# Mutating a nanobody against acylphosphatase

Target, acylphosphatase: MGLKQVQIFVRGRVQGVFFRASTQRESRRLGLSGWVRNRPDGGVEILAEGEEDQLKELASWAHRGPSAARVERVDVRWRSFSGDYFDFRIVE

Starting nanobody, numbered sequentially: QVQLVESGGGLVQPGGSLRLSCAASGRTLSISSSYRMAWFRQAPGQGLEAVATIFWTGGSIYYADSVKGRFTISRDNSKNTLYLQMNSLRAEDTAVYYCAAVVLTPESQYYWGQGTLVTVSS

Predicted structure:
Amino acid sequence: MGLKQVQIFVRGRVQGVFFRASTQRESRRLGLSGWVRNRPDGGVEILAEGEEDQLKELASWAHRGPSAARVERVDVRWRSFSGDYFDFRIVE
Amino acid sequence: QVQLVESGGGLVQPGGSLRLSCAASGRTLSISSSYRMAWFRQAPGQGLEAVATIFWTGGSIYYADSVKGRFTISRDNSKNTLYLQMNSLRAEDTAVYYCAAVVLTPESQYYWGQGTLVTVSS
């Protein structure tokens, strides 16, 4: 197990339901860095990096999301750790 | 509140070694808290570059490609101190080196030192 980066695409009724704020809180609790944004297509995109076990936990959480969300699909793509992020931010 | 103070910088010839220290003072970080500590550097006219990061207590370690095999990050929890052993120093390692910490809570708190200058020159 080691450091990884993951890109997560969340589809469904996931904008306007506090998904981004909830992702930031969850990522910080898990010790992960990166960002989250709303996409023009109505989805949510997450880029996260840190320890692999914690990234898997974030991806599992993203299948549920906050209580107001209805998550229909989660696509997860694994990548090499970049070291570019020290915090987890909501971006545009 | 946590204060970070770096030391150990200075002037060194290419091929030399330095050991940087970062003492954390104030509130003691508990082993049950999620946290991350890192060394960053900033060369003249450039942005901050992450040099090395240690995740959780004794967990995963990251090194920038430019320093792998030459630098070693370590932490002494009993002294609340982070170290960076820098070997085989090169001119391009010249920079101000910053110690940083994040204590992972729902509202994550970030701490930065004031920096210590490392100059590698003949």

All structures and effects described here come from a prediction model rather than from measurement, and real binding may differ.

## 1. Phe55Ile/Tyr62Ala

Predicted affinity was lower for Phe55Ile/Tyr62Ala than for the starting design. In the binder's CDR2, Phe55 had rested against target Leu3, Glu51 and Phe81, while Tyr62 had covered target Phe81, Ser82 and Gly83 and hydrogen-bonded to the Ser82 backbone. The mutant could not be placed reliably, but smaller side chains probably left this patch poorly covered.

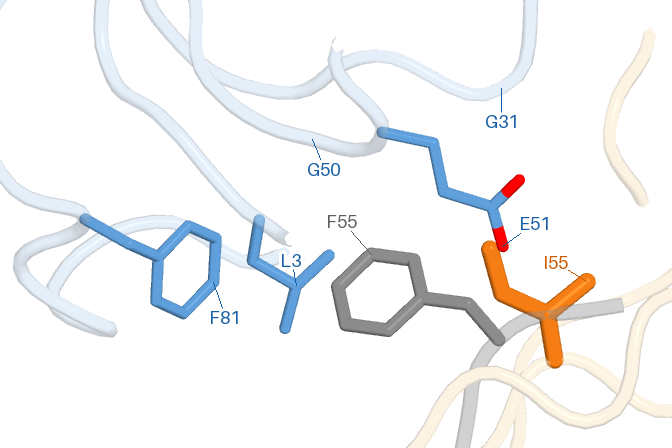
Phe55Ile overlaid on the earlier pose near target Leu3, Glu51 and Phe81, with the old side chain gray, the new one orange and target residues blue. The close-ups each come from a single predicted structure, whose polar contacts are dashed; the discussion ignores those that don't recur across predictions.

## 2. Arg36Gln/Pro106Trp

Arg36Gln/Pro106Trp was expected to reduce affinity. Arg36 in CDR1 had lain against target Phe86 and hydrogen-bonded to target Ser33 and the Gly31 and Phe86 backbones, whereas Pro106 in CDR3 had only grazed target Arg25 and Arg28. No dependable complex emerged. Glutamine may have been too short to replace arginine's bonds, or tryptophan too bulky.

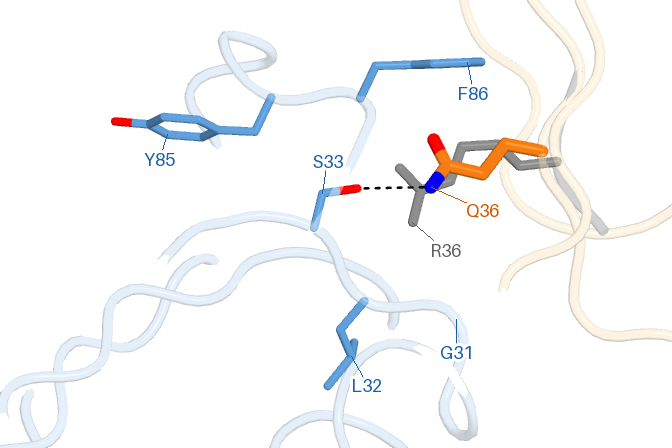
Arg36Gln beside target Gly31, Ser33 and Phe86.

## 3. Phe55Arg/Gly59Phe

With Phe55Arg/Gly59Phe in CDR2, predicted affinity fell. The binding geometry was uncertain, but arginine plausibly suited the hydrophobic target residues Leu3 and Phe81 less well than phenylalanine. Binder Gly59, which had just brushed target Glu51, may also have lacked room for a ring.

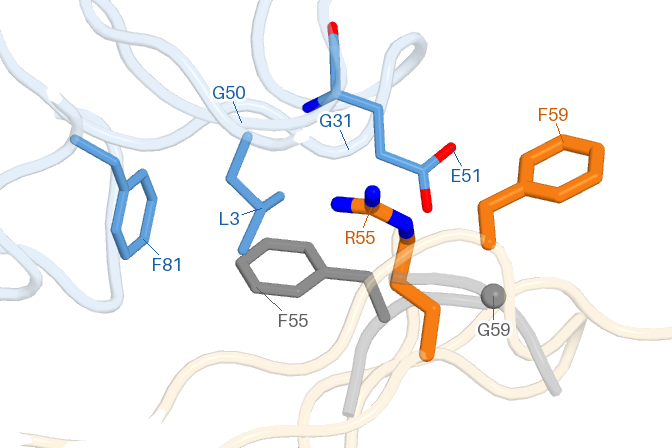
Phe55Arg/Gly59Phe overlaid on the earlier pose, with target Leu3, Glu51 and Phe81.

## 4. Thr28Ser/Val102Met

Thr28Ser/Val102Met had higher predicted affinity and became the best design so far. In CDR3, Met102 kept valine's contact with target Phe86 and also reached target Gly31. Binder Trp112 gained contact with Phe86, although binder Arg36 lost its bond to the Gly31 backbone. Binder position 28 made no lasting contact before or after, so methionine's longer, flexible chain seemed the likelier cause, though it was not tested alone.

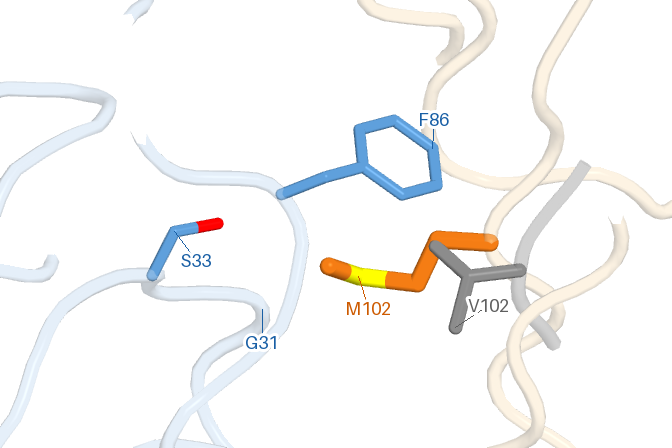
Val102Met with target Gly31, Ser33 and Phe86.

## 5. Ala100Ile/Met102Asn

Ala100Ile/Met102Asn left predicted affinity about the same and was not kept. In CDR3, Ile100 touched target Phe86 as alanine had, while Asn102 exchanged methionine's packing for a hydrogen bond to the Phe86 backbone. Binder Gln109 gained contacts with target Arg28 and Asp87, but binder Ala38, Leu104 and Ser108 lost interactions. These gains and losses may have cancelled.

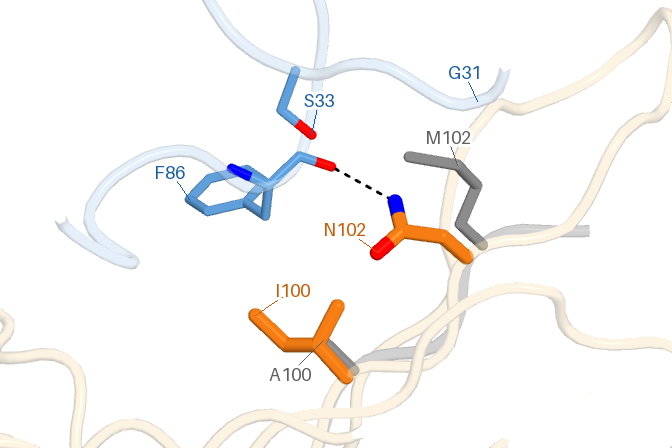
Ala100Ile/Met102Asn near target Gly31, Ser33 and Phe86.

## 6. Met102Glu

Little change in affinity was expected from Met102Glu, and methionine stayed. Glutamate still lay against target Phe86, though neither it nor binder Leu104 retained contact with target Gly31. Position 102 therefore appeared to tolerate polar and even charged side chains.

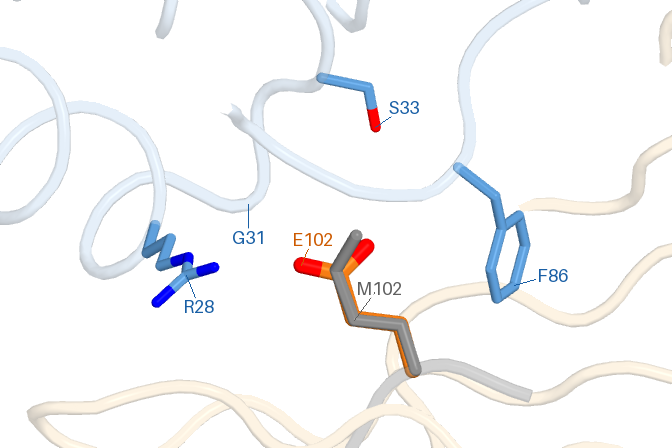
Met102Glu among target Arg28, Gly31, Ser33 and Phe86.

## 7. Phe55Trp/Leu104Gln

Predicted affinity was much lower for Phe55Trp/Leu104Gln than for the best design so far. The model found no convincing arrangement. Tryptophan may have been too large for phenylalanine's place against target Leu3, Glu51 and Phe81, while glutamine replaced a nonpolar CDR3 side chain that had covered target Gly31.

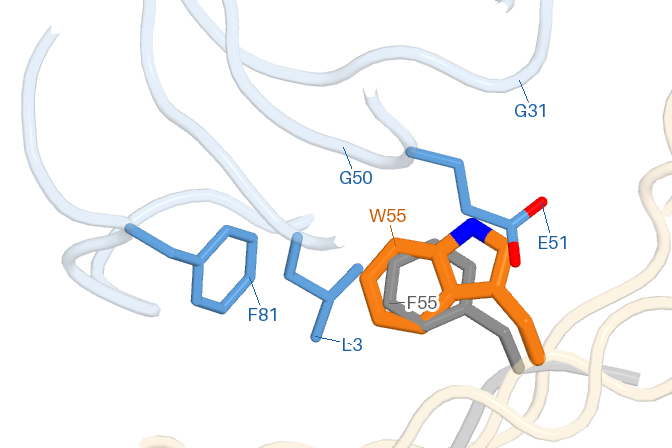
Phe55Trp facing target Leu3, Glu51 and Phe81.

## 8. Ala38Leu/Phe55Thr

Ala38Leu/Phe55Thr was expected to reduce affinity sharply. The small binder residue Ala38 had sat directly against target Phe86, so leucine could have crowded that ring. Threonine offered much less surface than phenylalanine to target Leu3 and Phe81. Without a reliable structure, both explanations remained tentative.

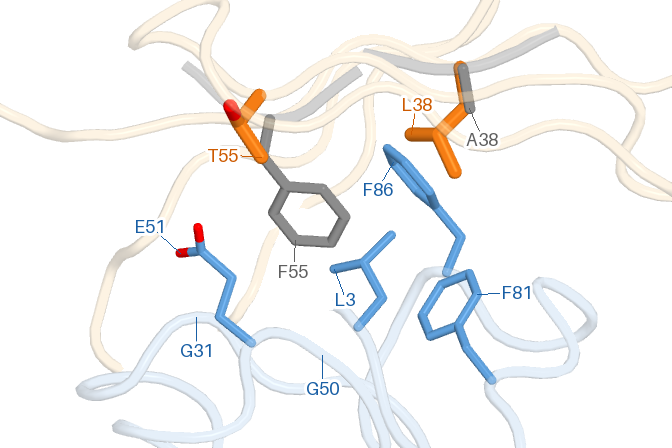
Ala38Leu/Phe55Thr overlaid on the earlier pose, with target Leu3, Phe81 and Phe86.

## 9. Phe55Tyr/Ser108Asp

For Phe55Tyr/Ser108Asp, predicted affinity was far lower, and the binder's placement was unresolved. Ser108 in CDR3 had touched target Arg28 and hydrogen-bonded to its backbone. Aspartate might have disturbed that close fit despite its complementary charge, or tyrosine's hydroxyl might have been awkward to bury near target Leu3 and Phe81.

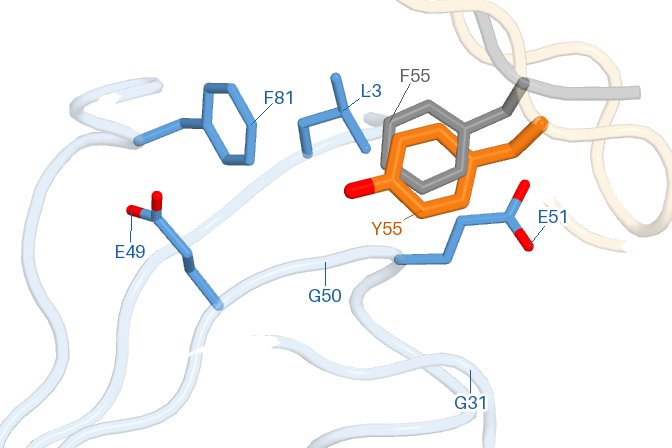
Phe55Tyr next to target Leu3, Glu51 and Phe81.

## 10. Pro106Val/Tyr110Asn

Pro106Val/Tyr110Asn was expected to enhance affinity greatly, and both CDR3 mutations were carried forward. Tyr110 had hydrogen-bonded to target Arg28 and leaned on target Phe86 and Asp87. Asn110 kept only the Phe86 contact but added a hydrogen bond to that residue's backbone, suggesting that a compact amide fitted this loop better. Position 106 had no persistent contact in either form, though removing proline could have helped by relaxing CDR3.

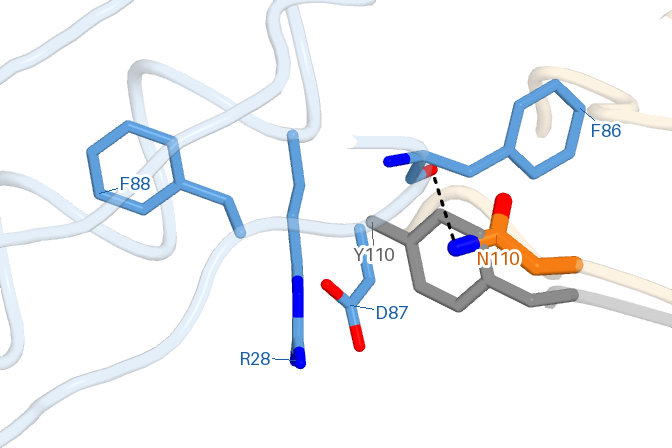
Tyr110Asn with target Arg28, Phe86 and Asp87.

## 11. Tyr35Phe/Ala38Tyr

Tyr35Phe/Ala38Tyr gave much lower predicted affinity than mutant 10, with no trustworthy pose. Tyr35 in CDR1 had contacted target Gly31 and Glu51 and hydrogen-bonded to the latter. Phenylalanine lacks the hydroxyl for such a bond, and tyrosine at binder position 38 probably competed for space with target Phe86.

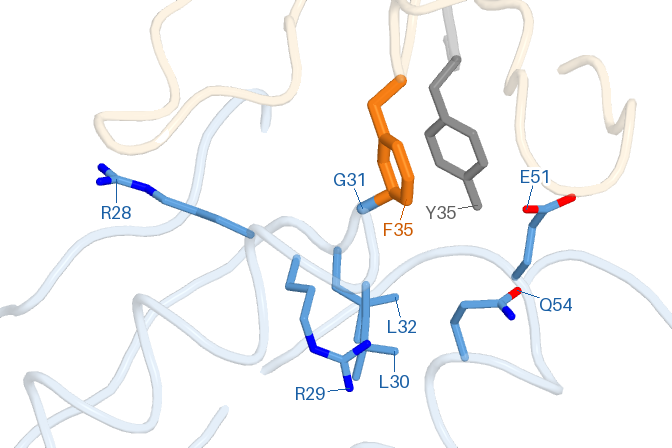
Tyr35Phe near target Gly31, Glu51 and Gln54.

## 12. Tyr35Gly/Asn110Ser

A large drop in affinity was predicted for Tyr35Gly/Asn110Ser. Binder Gly35 lost tyrosine's contacts, and Ser110 still touched target Phe86 but no longer bonded to its backbone. Binder Arg36 also lost a bond to the target Tyr85 backbone. A new hydrogen bond from binder Ser60 to target Glu51 and contact between binder Leu104 and target Arg28 apparently could not compensate.

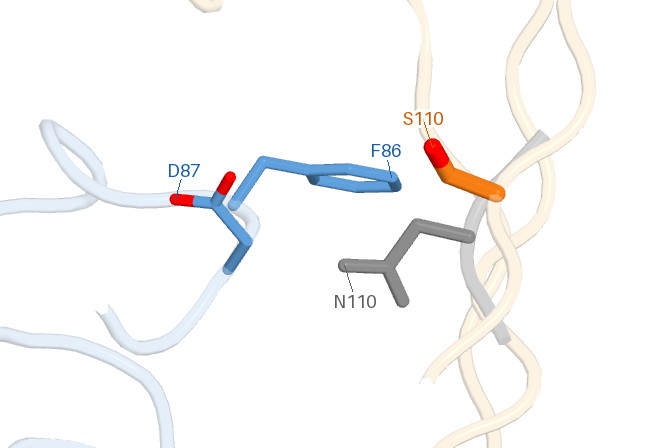
Asn110Ser beside target Phe86 and Asp87.

## 13. Phe55Lys/Leu104Trp

Phe55Lys/Leu104Trp lowered predicted affinity greatly. The new contacts could not be established. Lysine would have brought a charge to the patch formed by target Leu3 and Phe81, perhaps without benefiting from nearby Glu51, and tryptophan may have overfilled leucine's place over target Gly31.

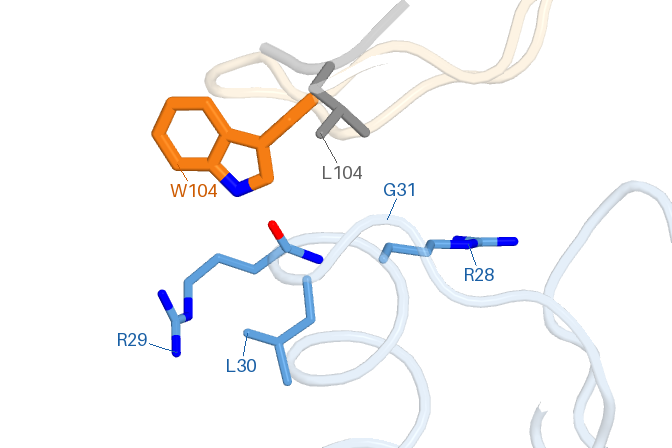
Leu104Trp alongside target Arg28, Arg29, Leu30 and Gly31.

## 14. Trp56Thr

Trp56Thr was expected to reduce affinity. Neither side chain at this CDR2 position touched the target consistently, so the contacts did not explain the result.

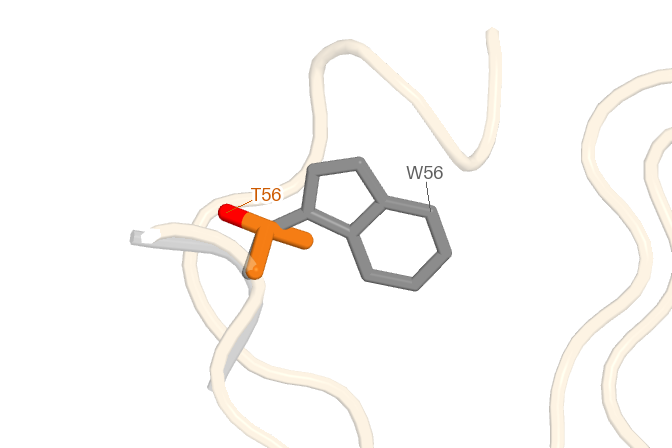
Trp56Thr, with no target residue close enough to draw.

## 15. Ala38Leu/Asn110Ile

Predicted affinity was far lower with Ala38Leu/Asn110Ile, and the complex was poorly defined. Both original binder residues had contacted target Phe86. Isoleucine's side chain cannot hydrogen-bond as asparagine's can, and leucine may again have crowded the target's ring.

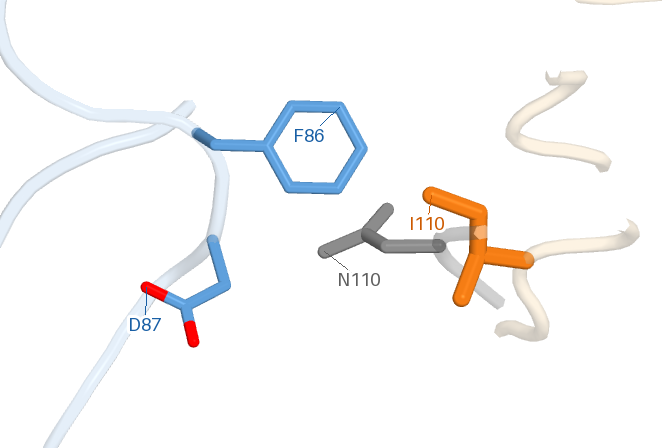
Asn110Ile near target Phe86 and Asp87.

## 16. Ser34Ile

Ser34Ile raised predicted affinity and was kept. Neither residue at this CDR1 position made stable contact with the target, but binder Asn110 gained a hydrogen bond to target Asp87. The effect was presumably indirect, perhaps through a shift in the binder's loops.

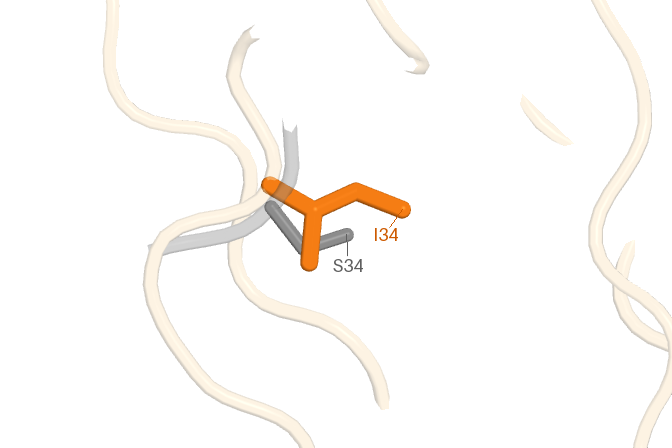
Ser34Ile, with no target residue near enough to show.

## What the target favored

Mutant 16 was the best design overall, carrying Thr28Ser/Ser34Ile/Val102Met/Pro106Val/Tyr110Asn. Its predicted affinity was far higher than that of the starting design, and its interface was modelled with confidence.

Final nanobody: QVQLVESGGGLVQPGGSLRLSCAASGRSLSISSIYRMAWFRQAPGQGLEAVATIFWTGGSIYYADSVKGRFTISRDNSKNTLYLQMNSLRAEDTAVYYCAAMVLTVESQNYWGQGTLVTVSS

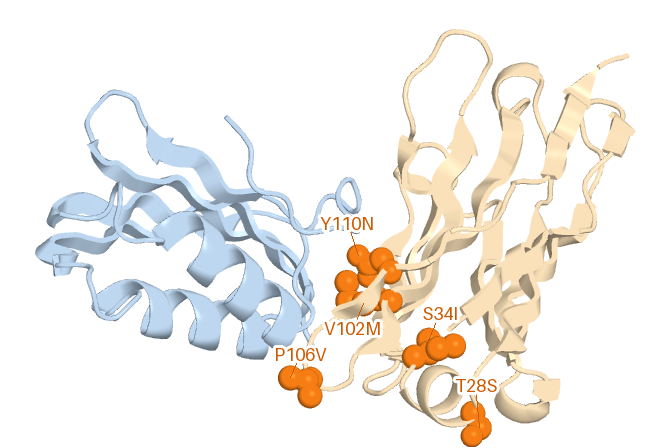
The final complex, with the target pale blue, the binder pale orange and the side chains that differ from the start as orange spheres.

The predictions favored a binder that surrounded target Phe86, using Arg36, Ala38, Phe40, Ala100, Met102, Asn110 and Trp112. Position 38 appeared to need a small side chain, whereas 100 and 102 were more permissive. Hydrogen bonds complemented this packing: the long Arg36 reached target Ser33 and the Tyr85 backbone, and the short amide Asn110 engaged target Asp87 and the Phe86 backbone.

Aromatic binder residues were favored on the neighboring surface, with Phe55 against target Leu3, Glu51 and Phe81, Tyr62 along target Phe81 to Gly83, and Tyr35 bonded to target Glu51. In CDR3, Leu104 covered target Gly31, while Glu107 and Ser108 met target Arg28.

The predictions argued against replacing binder Phe55, even with another aromatic residue, enlarging Ala38, or giving up the hydrogen bonds of Tyr35, Arg36, Tyr62 and Asn110, although each of these changes was tried only alongside another mutation. They also favored tryptophan over threonine at binder position 56 and isoleucine over serine at 34, so residues without direct contacts mattered too.